# Designing a minibinder against a Strongyloides STAT domain

The target was the all-alpha domain-containing STAT transcription factor of Strongyloides, and the sequence used may represent just one domain of it.

Target sequence: MYFLSEIPYNERCDFIRIGRQMNTTKDEIIKQQDKYMNKYSEIAKKRYEEYKTSQDEKKTRDKARLDKMANKLSNEAKQLYNKIYSVINNNNVTLFQEYELCHTIINEAPFKNVVEASFLIPAKYYADEYDGHFIFHIHDEPLGCYNC

Starting binder, 92 residues: RRFRRMLALVQIAFEVLEENGNYDFDFEFNPDLSPEEQLDKWFKKFLKLLLKLNGEDVDPVVAAFLDGDDDEDEALALFRRALRRSRRRRRR

The site was largely helical. It included the target's F111, V115, F119, Y126 and F134, along with charged residues such as R65 and D131. All structures and outcomes here came from computation, not from experiment. Each trial made several replacements in the working design, the best binder up to that point, and was compared with it.

## The edges of the site

Trial 1, Q38R/F46L/R87F, was predicted to impair binding. Binder Q38 had grazed target V115, F46 had rested against target F119, and R87 had hydrogen-bonded to the backbone of target I138. Phenylalanine cannot make that bond, but the variant could not be placed reliably, leaving the cause open.

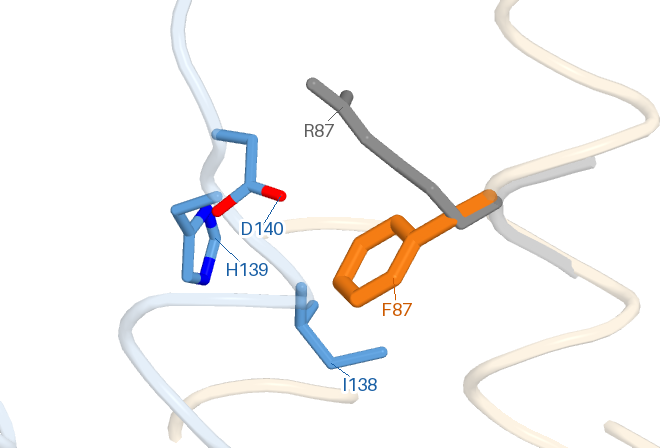
R87F, laid onto the earlier design's pose, near target I138, H139 and D140, with the old side chain gray, the new one orange and target residues blue. Only one of the repeated predictions is pictured each time, with dashes for its possible hydrogen bonds; some don't hold up in repeat predictions, and the text doesn't count them.

In trial 2, F3L/F46M/L76I was predicted to be neutral. Leucine at binder position 3 still met target F111, while position 76 stayed out of contact. M46 lost touch with target F119, and binder R87 lost its hydrogen bond, so neither interaction seemed essential.

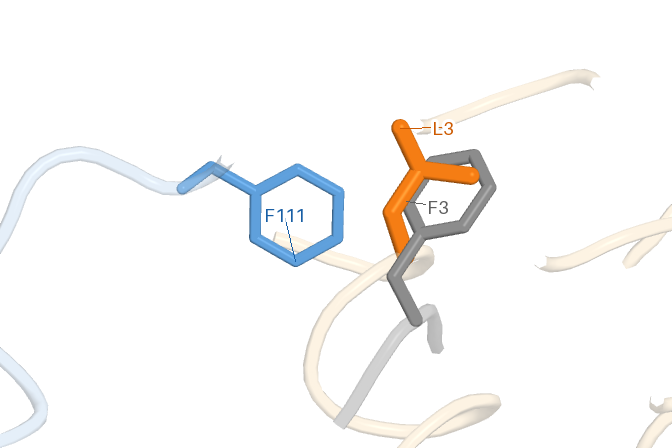
F3L beside target F111.

## Around target F119 and the neighboring loop

Trial 3, Q11S/F27I/F29I/W42Y, was predicted to improve binding greatly and became the working design. Binder Q11 had lain against target A123 and Y126. The shorter serine hydrogen-bonded to the backbone of target I121 and A123, plausibly because its hydroxyl fitted close to the main chain.

Binder Y42 gave up tryptophan's contact with target V115 but kept F119 and bonded to the E116 backbone. Binder I27 added target M69 to its F119 contact, while I29 kept E116 and released K112. No single replacement could be credited.

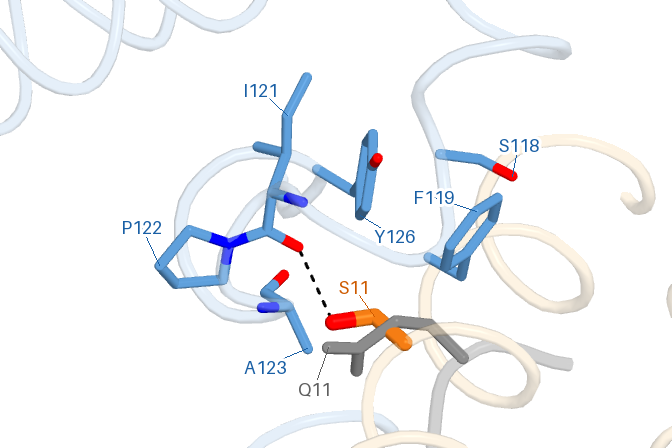
Q11S among target F119, I121, P122, A123 and Y126.

V10D/E18Y/F25M, in trial 4, came out far behind in the prediction, with no dependable pose. Binder V10 had touched target F119, E18 had formed a salt bridge with target R65, and F25 had met target M69. Putting a carboxylate against an aromatic ring may have been costly, as may removing the salt bridge.

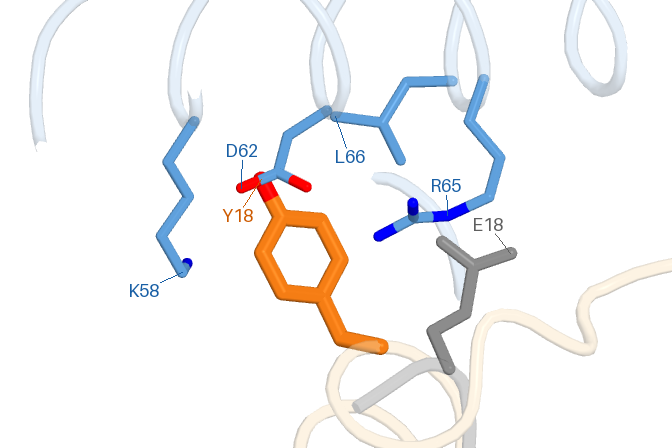
E18Y near target K58, D62, R65 and L66.

Trial 5, L9Y/S11I/Y42R/R87K, was predicted to be strongly deleterious and yielded no convincing complex. Isoleucine lacks the hydroxyl with which binder S11 could bond to the target backbone, and arginine brought charge to where binder Y42 had met target F119. The L9 and R87 contacts around target I138 were also at stake.

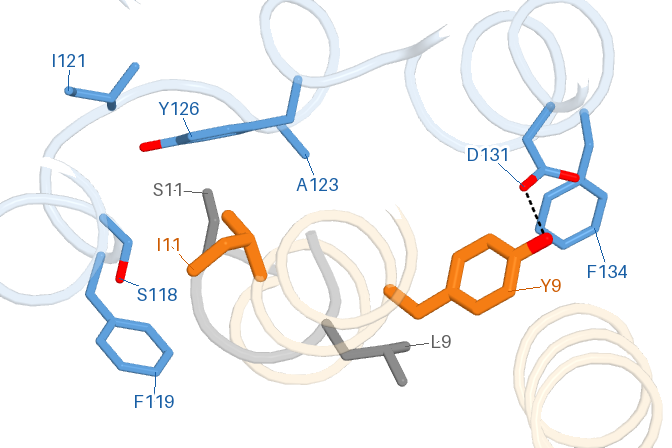
S11I and L9Y with target F119, I121, A123, Y126 and F134.

## The binder's first helix and its flanks

Trial 6, L7M/V58S/R91M, outperformed the working design in silico and replaced it. Binder M7 kept leucine's contacts with target V114, V115 and Y126 and also reached S118, perhaps because an unbranched, flexible chain followed this surface better. Binder S11 and P35 picked up target F119 and V115, respectively. Position 58 remained out of contact and M91 only brushed target E141, making L7M the likeliest contributor, though it was not isolated.

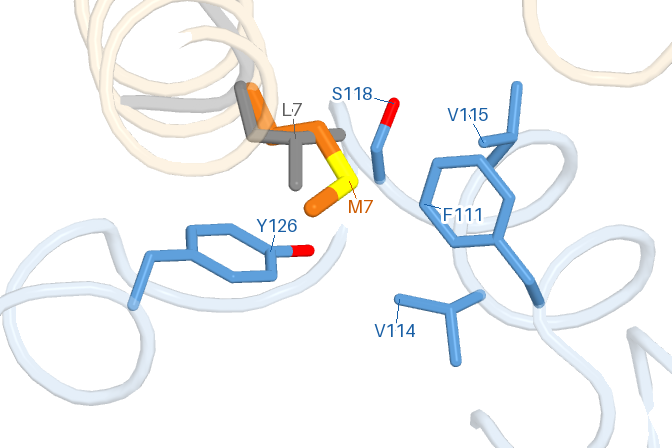
L7M beside target V114, V115, S118 and Y126.

For trial 7, A8L/V10Y/S11W was predicted to impair binding severely. Binder A8, V10 and S11 had been small residues lying against target I135, F119 and A123, respectively. Enlarging them together probably crowded the helix off the surface, although no trustworthy pose was available to confirm this.

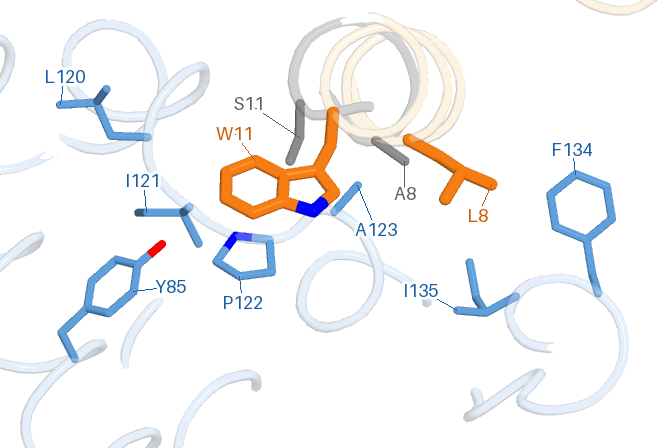
S11W and A8L near target I121, P122, A123, F134 and I135.

Trial 8, A8E/E15R/E18L/I29F, was predicted to be harmless. The binder shifted, and E8 traded target I135 for A123, Y126 and F134. Binder R15 hydrogen-bonded to target Y85 and the backbone of F119 and L120, while F29 regained target K112. Binder L18 lost the salt bridge to target R65 but held that residue through side-chain contact and a backbone hydrogen bond. The salt bridge from binder R5 to target D131 also disappeared, so gains and losses may have canceled.

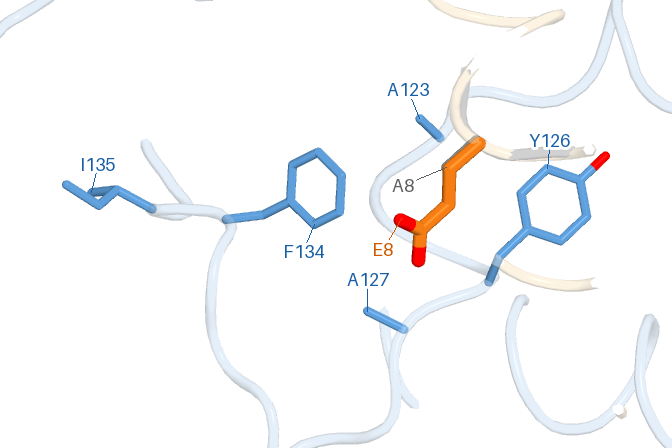
A8E with target A123, Y126, F134 and I135.

In trial 9, A8E/P31S/F46V underperformed in silico. Again the pose moved, binder E8 met target Y126 and F134, and the R5 salt bridge broke. Binder S31 and V46 lost their respective contacts with target K112 and F119, and binder F14 slipped off target L120. Since both A8E and loss of the F46 contact had been tolerated before, the combination may have mattered, particularly without the bonds from R15.

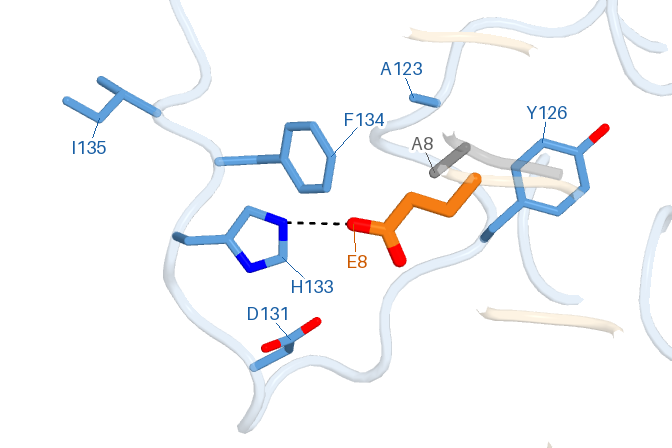
A8E near target Y126, D131, F134 and I135.

Trial 10, L9F/V10I/E36R/R80Y, made no appreciable difference to predicted binding. Binder F9 and Y80 both lay against target F134 and I138, a nonpolar patch suited to aromatic rings. Isoleucine preserved valine's contact with target F119, while binder R36 only skimmed target F111.

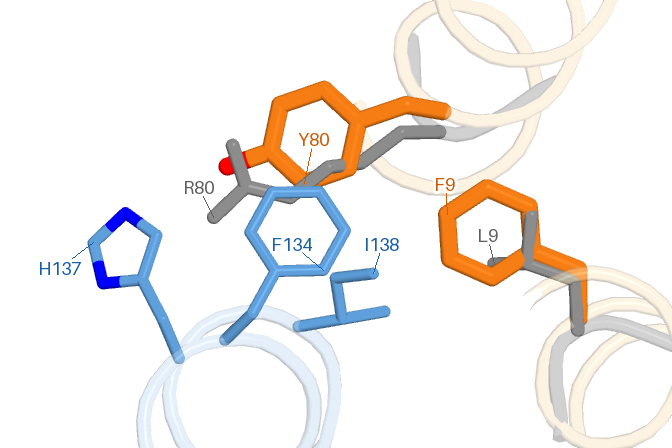
R80Y and L9F beside target F134, H137 and I138.

S11N/P35A/K45Q, trial 11, was predicted to be neutral. Binder N11 retained the hydrogen bonds to the backbone of target I121 and A123 and added one to that of F119, suggesting that a small amide could stand in for the hydroxyl. Binder A35 kept proline's contacts with target F111, K112 and V115, and position 45 stayed off the interface.

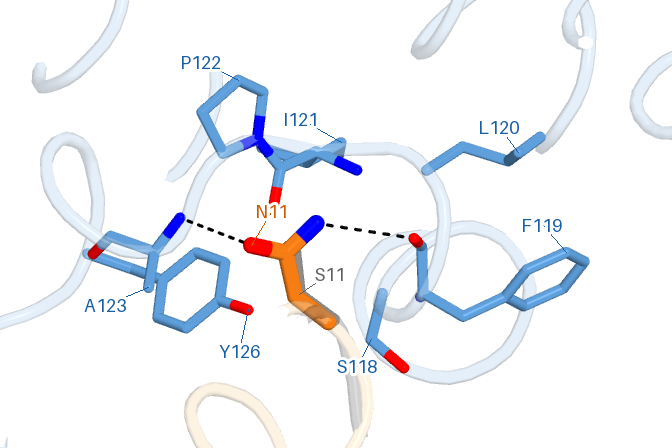
S11N with target F119, I121, P122 and A123.

## The nonpolar surface from target L66 to I138

Trial 12, V10H/F14S/E18P, was predicted to be very harmful, and the binder found no reliable placement. Binder F14 had spanned target L66, M69, F119 and L120, a surface serine is too small to cover. Histidine also brought polarity toward target F119, and proline removed the salt bridge to target R65 and may have distorted the helix.

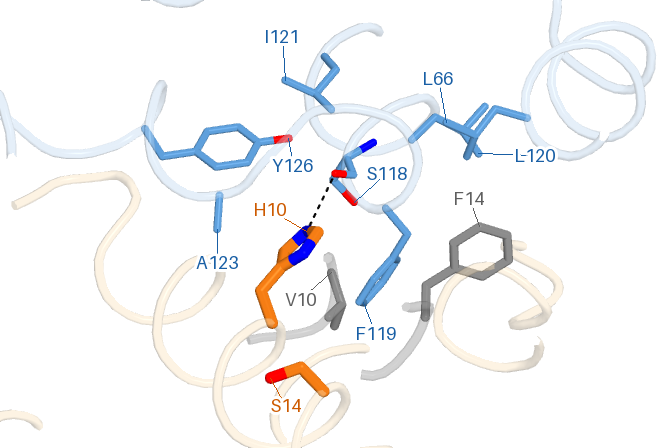
V10H and F14S near target L66, F119, L120 and Y126.

With L9F/F14L/L39F, trial 13 fell far behind in the prediction. Binder L14 reached only target F119, while binder F9, F39 and F25 lost hold of target F134, V115 and M69, respectively. L9F had been tolerated in trial 10, so suspicion fell on the smaller side chain at 14, the larger one at 39, or both.

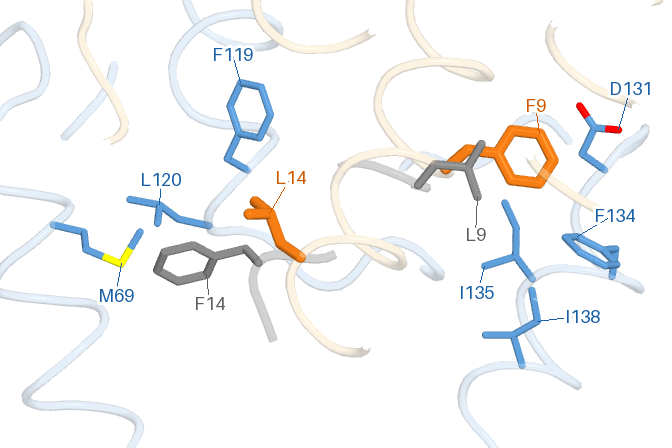
F14L and L9F with target M69, F119, L120, F134 and I138.

Trial 14, R5K/S11N/Y42F/R80A, performed about as well as the working design in silico. Binder N11 again bonded to the target backbone. Binder K5 touched target D131 without a salt bridge, and A80 kept only target I138. Binder F42 lost the hydrogen bond to target E116 but still lay against it and F119, implying that the ring mattered more than its hydroxyl.

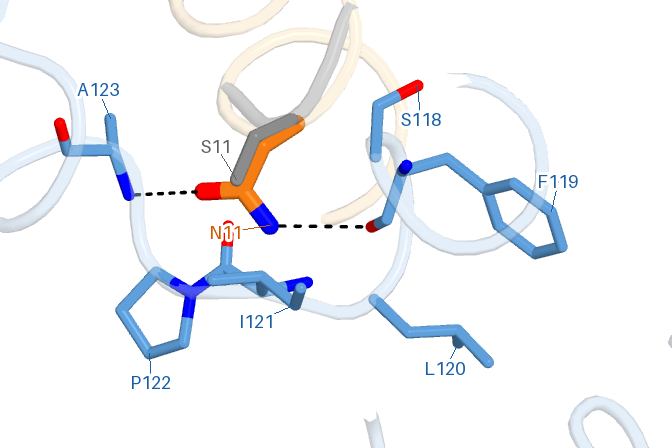
S11N beside target F119, L120, I121, P122 and A123.

In trial 15, F14V/E15D/I27L was predicted to be deleterious. Binder V14 retained only target F119, L27 let go of target M69, and D15 lost a marginal contact with target H139. As in trial 13, poorer coverage around target M69 offered a plausible explanation.

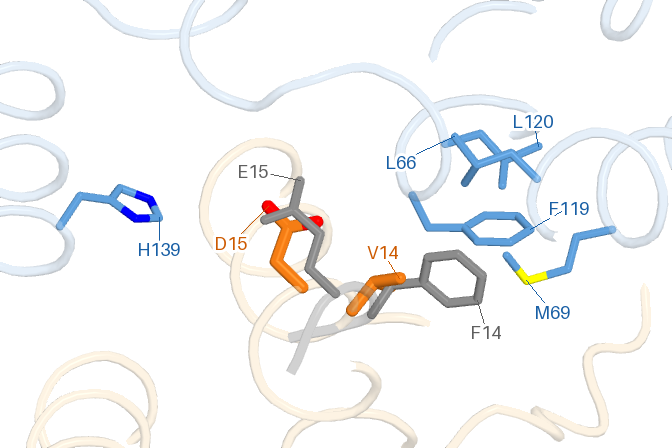
F14V and E15D near target L66, M69, F119, L120 and H139.

Trial 16, V10R/P35V/R80M, underperformed badly in silico and gave no credible pose. Binder positions 35 and 80, facing target F111 and F134, had accepted other replacements. That pointed tentatively to the long, charged arginine where binder V10 had fitted against target F119.

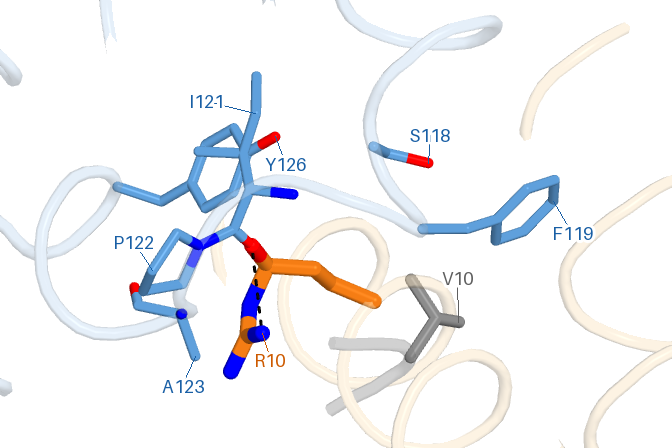
V10R with target S118, F119, I121, A123 and Y126.

## The whole interface

The best design came from trial 6 and carried L7M/Q11S/F27I/F29I/W42Y/V58S/R91M. It was predicted to bind far better than the starting binder, and its interface was modelled with confidence.

Final sequence: RRFRRMMALVSIAFEVLEENGNYDFDIEINPDLSPEEQLDKYFKKFLKLLLKLNGEDSDPVVAAFLDGDDDEDEALALFRRALRRSRRRRMR

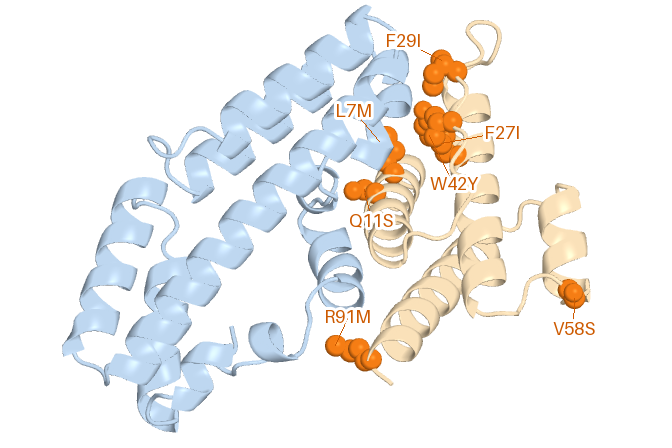
The final complex, with the target pale blue, the binder pale orange and side chains that differ from the start shown as orange spheres.

The predictions favored a binder that surrounded target F119 with nonpolar side chains and hydrogen-bonded to the nearby backbone. On the binder's first helix, that meant valine or isoleucine at 10, serine or asparagine at 11, and phenylalanine at 14, reaching across to target L66, M69 and L120. Methionine at binder position 7, isoleucine at 27, and tyrosine or phenylalanine at 42 completed the favored arrangement. Binder positions 3, 35 and 80 allowed more variety, and the salt bridges to target R65 and D131 appeared replaceable.

The predictions argued against charged or aromatic residues at binder position 10, bulky nonpolar residues at 11, and smaller residues at 14. Because replacements always came in groups, these preferences remain inferences from recurring patterns.